The target is a PLAT domain-containing protein from a Candidatus Bathyarchaeota archaeon.

Target sequence: MKTMVFNVVKVVRVEPGAELDGTVYDQWLHIEYDGCKASIFDQMMIAPEHASGELHELKISVMATSVEPANGQASGISGNRFTGKIVAVRESDGLFDHLLDIHGLRIHLVDTKQHPVGEYLAVKGRLDLNDIQSPSPNTWTTV

Starting nanobody (VHH) sequence: EVQLVESGGGVVQPGGSLRLSCVASRIDVELLTMAWYRQTPGNQRDWLATITIRGTIYYADSVKGRFTVSRDNAKNTVYLQMNSLRPEDTALYYCRDYQYDYWGQGTLVTVSS

A model of the two together, with the target as the first chain:
Amino acid sequence: MKTMVFNVVKVVRVEPGAELDGTVYDQWLHIEYDGCKASIFDQMMIAPEHASGELHELKISVMATSVEPANGQASGISGNRFTGKIVAVRESDGLFDHLLDIHGLRIHLVDTKQHPVGEYLAVKGRLDLNDIQSPSPNTWTTV
Amino acid sequence: EVQLVESGGGVVQPGGSLRLSCVASRIDVELLTMAWYRQTPGNQRDWLATITIRGTIYYADSVKGRFTVSRDNAKNTVYLQMNSLRPEDTALYYCRDYQYDYWGQGTLVTVSS
């Protein structure tokens, strides 16, 4: 668990985000996974436009504005609120990188406070795209 | 350490069937998204199928309808059932886990008359 984990998802649509004078600065990936839907913010525009309709592998984190114990053990996404179970925690440089399972989607929550494995959290925030690749990555690039 | 061990490869005639197994150690397959890949010499690894943590299964178009993935949590094993095999299915077959990004050693499938 030294790196972020990939999630296998279908990218349904890539939606342009902020625009100024004809230039788009960010974008959103709308995904489906295990019968659920989510929207992932691509601040660095690393996803190609042609990702739409195709299966991809995504590394996802949450930019949290609040983190609280959940009122139960249901996992899910409702708007900007995410409820999930902590399935792993790693400490690095005084921070805690939690792997949060939201109905099979695995996202990283980095916090200064450690939350124990098995705890359900209610997180308000934004899902951010950290990496994207196809399931059959091109291996021609390294020798 | 986590290990993935593929088995079930062999020689089979065109039109035949094989079932490959991927046995995981030190990690439960029911907690993992797992995939099958194959590779021929001098070529990149080709993705074949993925089974997600929640049991959704995706297939590459080249194998859809011929290959089936299943998972047996009691045996900590993911299977690839391959039917209607063709000579172009000849390859080294690998399983992969998405949490730790481990790969097995591969199991060789040869389809020839």

All structures and binding outcomes described here are computed predictions, not measurements.

The first variant, p.Thr50Ala/p.Thr52Asn/p.Tyr58Arg (numbered sequentially along the nanobody), ranks lower than the starting design. In the original CDR2, Thr50 rests against the target's Val8, Thr52 hydrogen-bonds to its Asp34, and Tyr58 covers its Val8 and Leu55. The variant cannot be placed reliably, so its contacts are unknown. Trimming one side chain and putting a charge on another may leave those nonpolar target residues poorly covered.

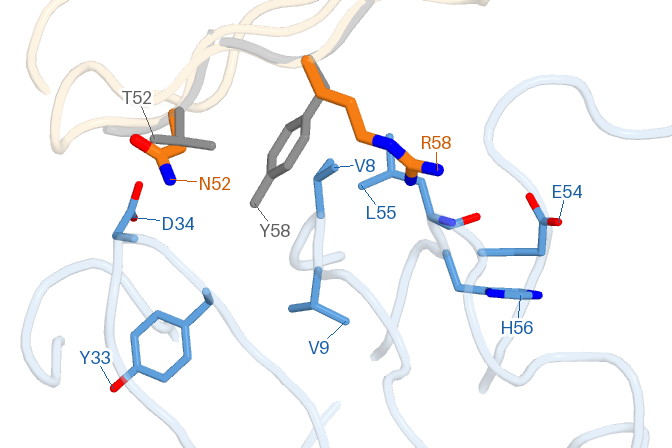
The swaps p.Tyr58Arg/p.Thr52Asn are laid onto the starting pose near target Val8, Asp34 and Leu55, with old side chains gray, new ones orange and target residues blue. The close-ups each come from a single predicted structure, whose polar contacts are dashed; the text follows the consensus of the predictions, so the two can differ.

With p.Thr33Ser/p.Thr50Phe/p.Thr56Arg, predicted binding is reduced, and the starting design remains the incumbent. Binder Thr33 originally grazes target Val8, Thr50 sits against it, and Thr56 hydrogen-bonds to target Asp34. No dependable pose emerges after the swaps. Arginine could in principle pair with aspartate, but complementary charge helps only if the geometry allows it.

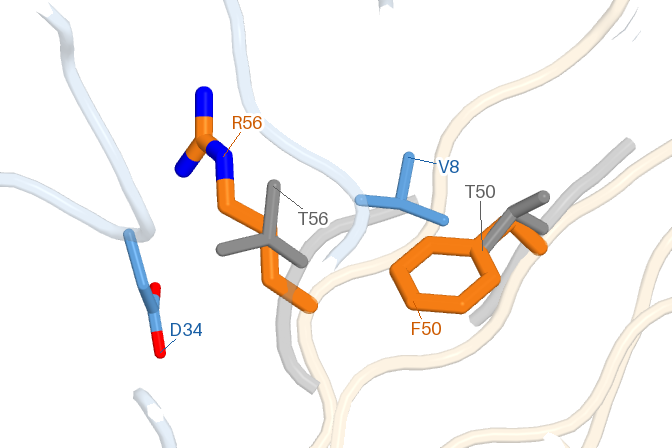
The swaps p.Thr56Arg/p.Thr50Phe are shown with target Val8 and Asp34.

The variant p.Tyr58Phe/p.Arg96Phe/p.Tyr98Trp is a far poorer predicted binder. In the incumbent's CDR3, Arg96 forms a salt bridge with target Glu57, while Tyr98 hydrogen-bonds to the same glutamate and lies against target Phe6 and Val8. The swaps remove that positive charge and the hydroxyls at binder positions 58 and 98. A carboxylate deprived of polar partners could explain why the variant finds no convincing placement.

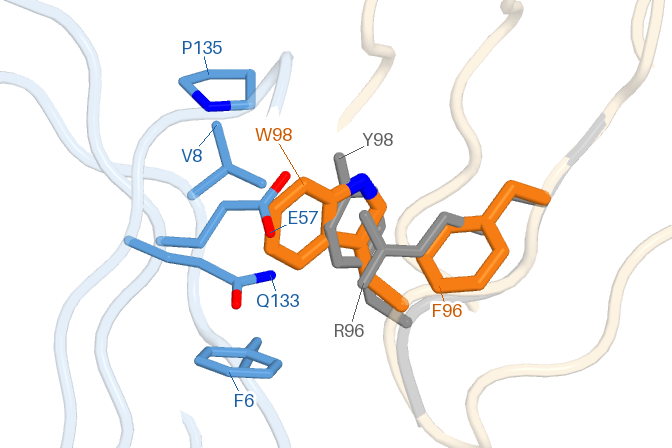
The swaps p.Tyr98Trp/p.Arg96Phe are overlaid on the incumbent's pose beside target Phe6, Val8 and Glu57.

Predicted affinity decreases sharply with p.Thr33Ser/p.Thr52Lys/p.Tyr98Phe. The binder gives up the hydroxyls of Thr52 and Tyr98, residues that hydrogen-bond to target Asp34 and Glu57 respectively, along with a methyl group near target Val8. The resulting pose is uncertain, and the loss cannot be assigned to any one swap.

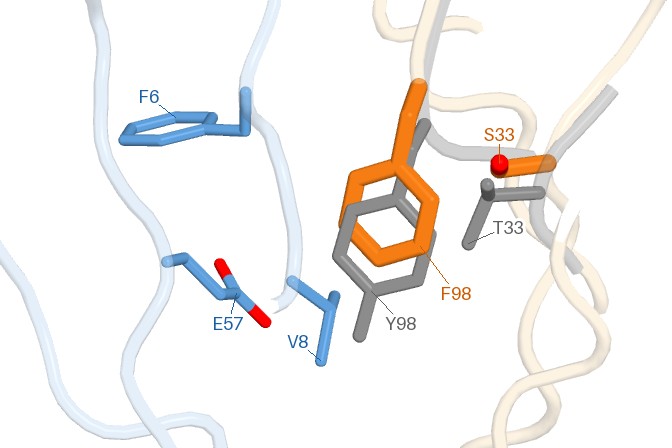
The swaps p.Tyr98Phe/p.Thr33Ser appear with target Phe6, Val8 and Glu57.

On its own, p.Thr52Pro ranks far lower than the incumbent. Proline cannot reproduce the hydrogen bond from binder Thr52 to target Asp34, and its ring also restricts the backbone and removes an amide hydrogen. Distortion of CDR2 is a plausible cause, although there is no trustworthy pose in which to check it.

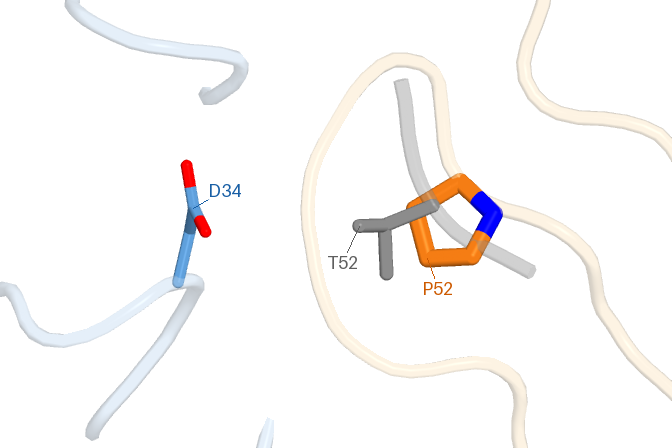
The swap p.Thr52Pro is shown beside target Asp34.

For p.Arg54Pro/p.Tyr58Arg/p.Tyr98Gly, predicted binding is greatly reduced. The incumbent's Arg54 lies along target Asp34 and His103, and both of the replaced tyrosines touch target Val8. The variant, whose position on the target is unresolved, loses those rings while probably stiffening CDR2 and loosening CDR3. Either lost surface or altered loop shape could be responsible.

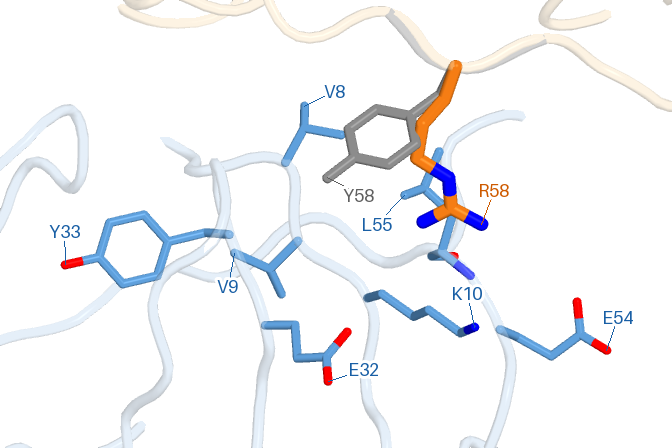
The swap p.Tyr58Arg is laid onto the incumbent's pose near target Val8, Lys10, Glu32 and Leu55.

The single swap p.Arg96Tyr gives a poorer predicted binder. The salt bridge from binder Arg96 to target Glu57 disappears, and the tyrosine finds no lasting contact in its place. A backbone hydrogen bond between the binder's framework residue Trp47 and target Ser136 also goes. The simplest reading is that a neutral ring cannot stand in for a long, positive side chain opposite this glutamate.

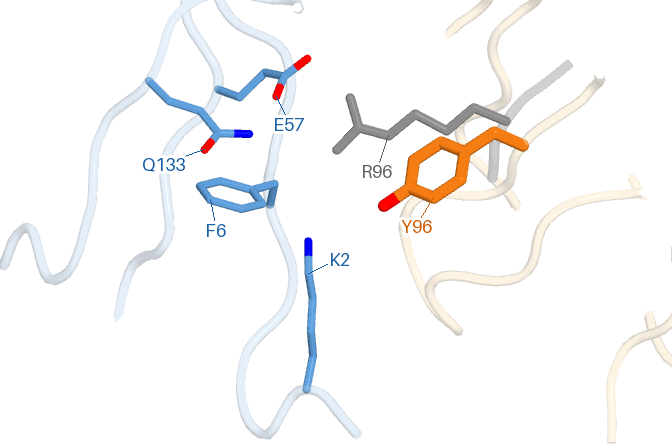
The swap p.Arg96Tyr is drawn with target Lys2, Phe6, Glu57 and Gln133.

The combination p.Thr52Gln/p.Arg54Tyr/p.Tyr58Val ranks much lower. It replaces the binder's threonine and arginine beside target Asp34 and shortens the side chain that reaches target Val8 and Leu55. Valine may be too short to span that surface, but the variant has no well-defined pose, so the cause stays open.

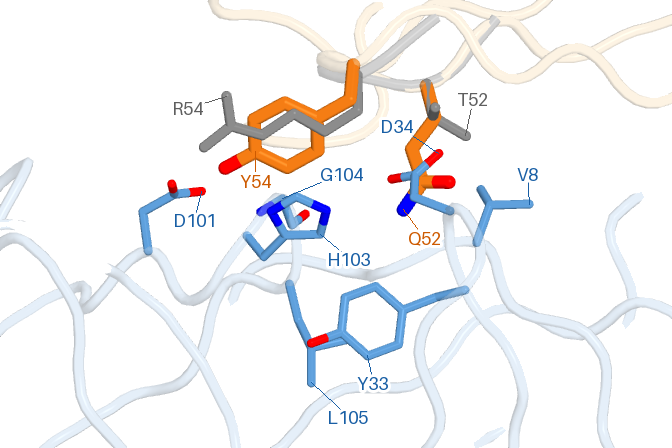
The swaps p.Arg54Tyr/p.Thr52Gln are superimposed on the incumbent's pose near target Tyr33, Asp34 and His103.

Predicted binding is essentially unchanged by p.Gly55Ser, and the swap is not kept. Neither glycine nor serine at this CDR2 position makes a persistent contact with the target. The backbone hydrogen bond between binder Trp47 and target Ser136 is lost here without evident cost, which suggests that the salt bridge is the more important loss in p.Arg96Tyr.

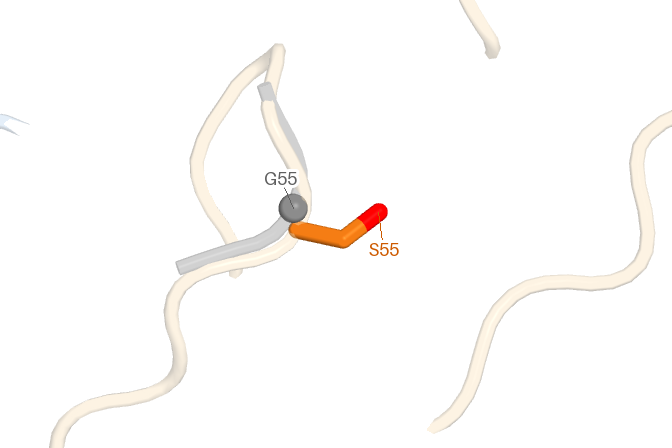
The swap p.Gly55Ser is shown with no target residue near enough to draw.

With p.Tyr98Val, predicted affinity increases, and this variant becomes the incumbent. Valine keeps contact with target Val8 and Glu57 but gives up the tyrosine's contact with Phe6 and its hydrogen bond to Glu57. Binder Tyr37 also loses its bond to that glutamate. In exchange, binder Gln99 gains a backbone-to-backbone hydrogen bond with target Phe6, and binder Tyr100 settles against target Val5. A compact, β-branched residue favors an extended backbone and may let CDR3 lie closer to the target chain.

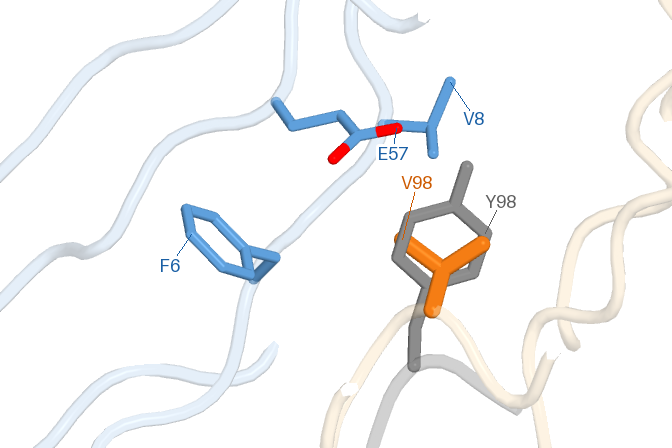
The swap p.Tyr98Val is shown among target Phe6, Val8 and Glu57.

Made on this new incumbent, p.Val98Phe ranks far lower. Where binder Val98 fits against target Val8 and Glu57, phenylalanine leaves the complex without a reliable pose, so hydrophobicity alone seems insufficient. Since tyrosine is accommodated in the starting design, a ring may be tolerable here only when it also offers Glu57 a hydrogen bond.

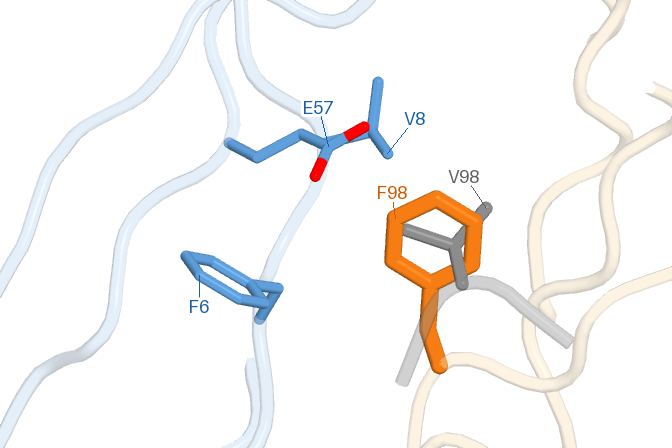
The swap p.Val98Phe is shown among target Phe6, Val8 and Glu57.

The swap p.Gln99Leu leaves predicted binding about the same and is not carried forward. Leucine retains the contact with target Val5 and the main-chain bond to Phe6, but leans on target Arg106 where glutamine hydrogen-bonds to it. Binder Asp101 also comes to touch Phe6. The added packing appears roughly to offset the lost polar bond.

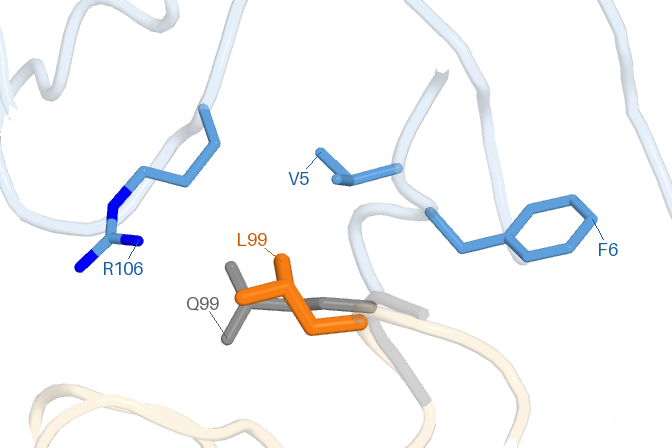
The swap p.Gln99Leu appears with target Val5, Phe6 and Arg106.

The variant p.Thr52Met/p.Arg54His/p.Gln99Phe is a far better predicted binder and takes over as the incumbent. Binder Met52 trades the threonine's hydrogen bond for packing across target Val8, Tyr33 and Asp34, so that bond is evidently dispensable in this setting. His54 stays against target Asp34 and His103, lets go of Gly104, and gains a backbone hydrogen bond to Asp34. Binder Thr56 adds both packing and a backbone bond to that aspartate.

In CDR3, Phe99 keeps the main-chain link to target Phe6 and contacts Val5 and Arg106, whose flat, positive guanidinium group can suit an aromatic ring. Meanwhile, binder Ile53 parts from Arg106 and Tyr58 from Val8. A closer fit of CDR2 around Asp34 may underlie the gain, but none of these swaps is tested alone.

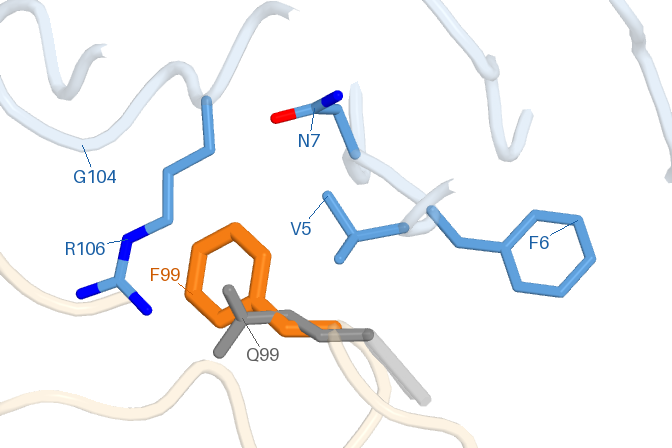
The swap p.Gln99Phe is drawn with target Val5, Phe6, Asn7, Gly104 and Arg106.

Predicted affinity decreases steeply with p.Ile53Phe/p.His54Phe/p.Phe99Tyr. Binder position 53 exchanges a backbone hydrogen bond to target Asp34 for contact with Gly104, while Phe54 preserves the histidine's contacts. Tyr99 holds on to target Phe6 and Arg106 and hydrogen-bonds to the backbone of Gly104, but leaves Val5. The losses at Asp34 and Val5 may outweigh the gains, though such modest changes do not fully explain so large a drop.

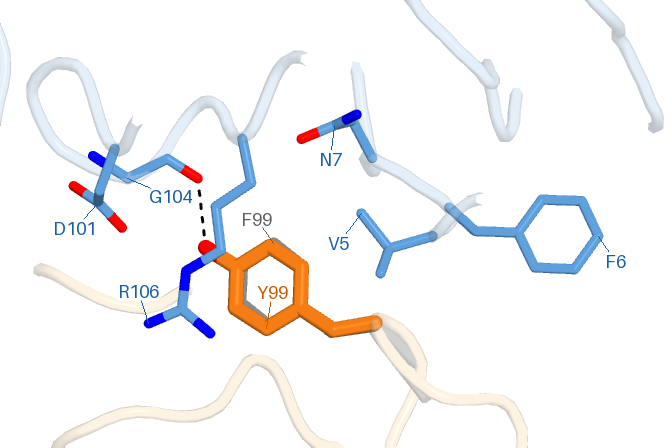
The swap p.Phe99Tyr is shown near target Val5, Phe6, Gly104 and Arg106.

In CDR1, p.Thr33Asp makes a much poorer predicted binder. The incumbent's Thr33 rests on target Val8, and aspartate occupies the same place, pressing a charge against a nonpolar side chain. Binder Ile53 gains contact with target Gly104, but His54 and Thr56 lose their backbone bonds to target Asp34, and Thr56 its packing there. The carboxylate is probably costly to strip of water, and it seems to unsettle the neighboring CDR2.

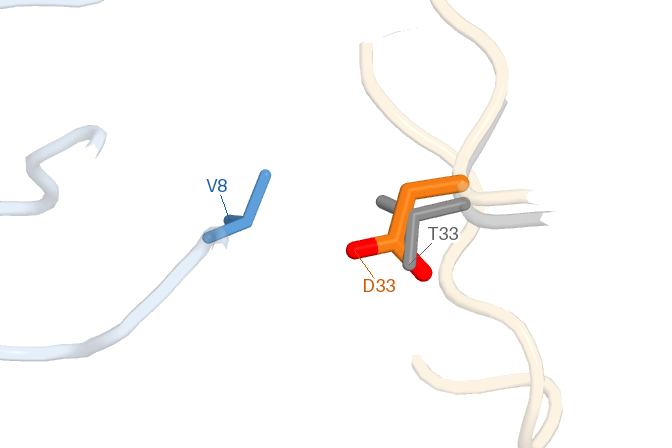
The swap p.Thr33Asp is shown beside target Val8.

With p.Thr56Ala/p.Phe99Thr/p.Tyr100Asn, predicted binding is strongly reduced. Binder Ala56 only brushes target Asp34, lacking the threonine's hydrogen bonds. Thr99 keeps target Val5 and the main-chain bond to Phe6 but no longer reaches Arg106, while Asn100 loses target Leu99 and scarcely meets Val5. The backbone bonds from binder Trp47 to Ser136 and from His54 to Asp34 vanish too. Smaller side chains apparently thin the interface at both loops, in shares that cannot be separated.

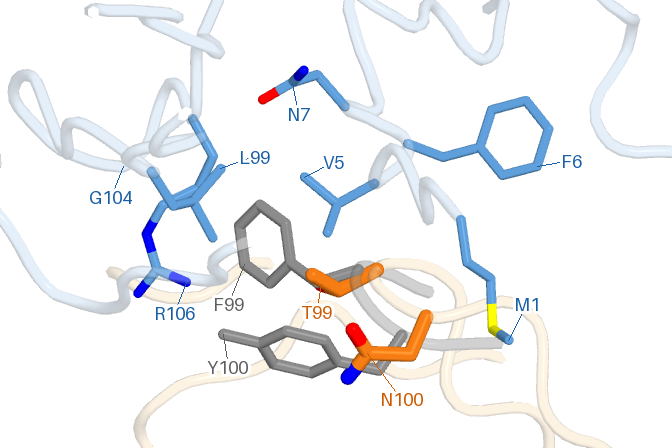
The swaps p.Phe99Thr/p.Tyr100Asn appear with target Val5, Phe6, Leu99 and Arg106.

The best design overall carries p.Thr52Met/p.Arg54His/p.Tyr98Val/p.Gln99Phe. It ranks far higher than the starting nanobody, and its interface is predicted with confidence.

Final sequence: EVQLVESGGGVVQPGGSLRLSCVASRIDVELLTMAWYRQTPGNQRDWLATIMIHGTIYYADSVKGRFTVSRDNAKNTVYLQMNSLRPEDTALYYCRDVFYDYWGQGTLVTVSS

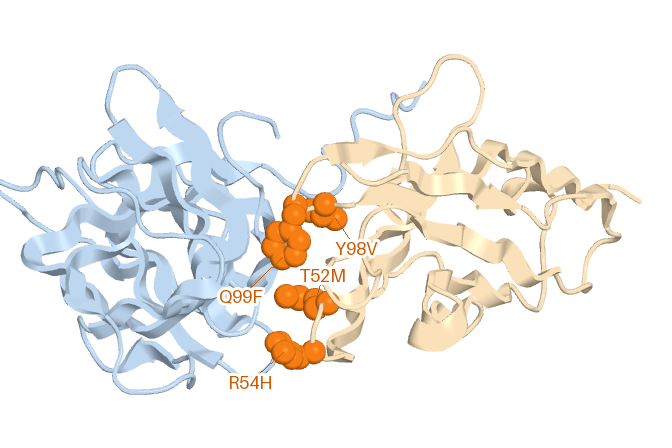
The whole final complex is shown with the target pale blue, the binder pale orange and the side chains that differ from the start as orange spheres.

The predictions favor a binder that covers the target's Val8 with uncharged side chains and gives the nearby acidic residues suitable partners. Binder Thr33, Thr50, Met52 and Val98 gather around that valine. Target Asp34 is held by the CDR2 backbone from Ile53 through Thr56 and by the Thr56 hydroxyl, with His54 alongside, whereas target Glu57 is matched by the positive charge of binder Arg96.

In CDR3, the favored pattern is a compact, branched residue at 98 followed by aromatic ones: Phe99 pairs its backbone with target Phe6 and touches Val5 and Arg106, and Tyr100 covers target Val5 and Leu99. The binder's Tyr37, Trp47 and Tyr58 extend the interface over target Leu55, Pro135 and Ser136, although their individual importance is untested.

The predictions disfavor aspartate at binder position 33, proline at 52, tyrosine in place of Arg96 and phenylalanine at 98. On the weaker evidence of combined swaps, they also argue against shrinking positions 56, 99 and 100 together, adding rings to CDR2, or removing the ring at 58.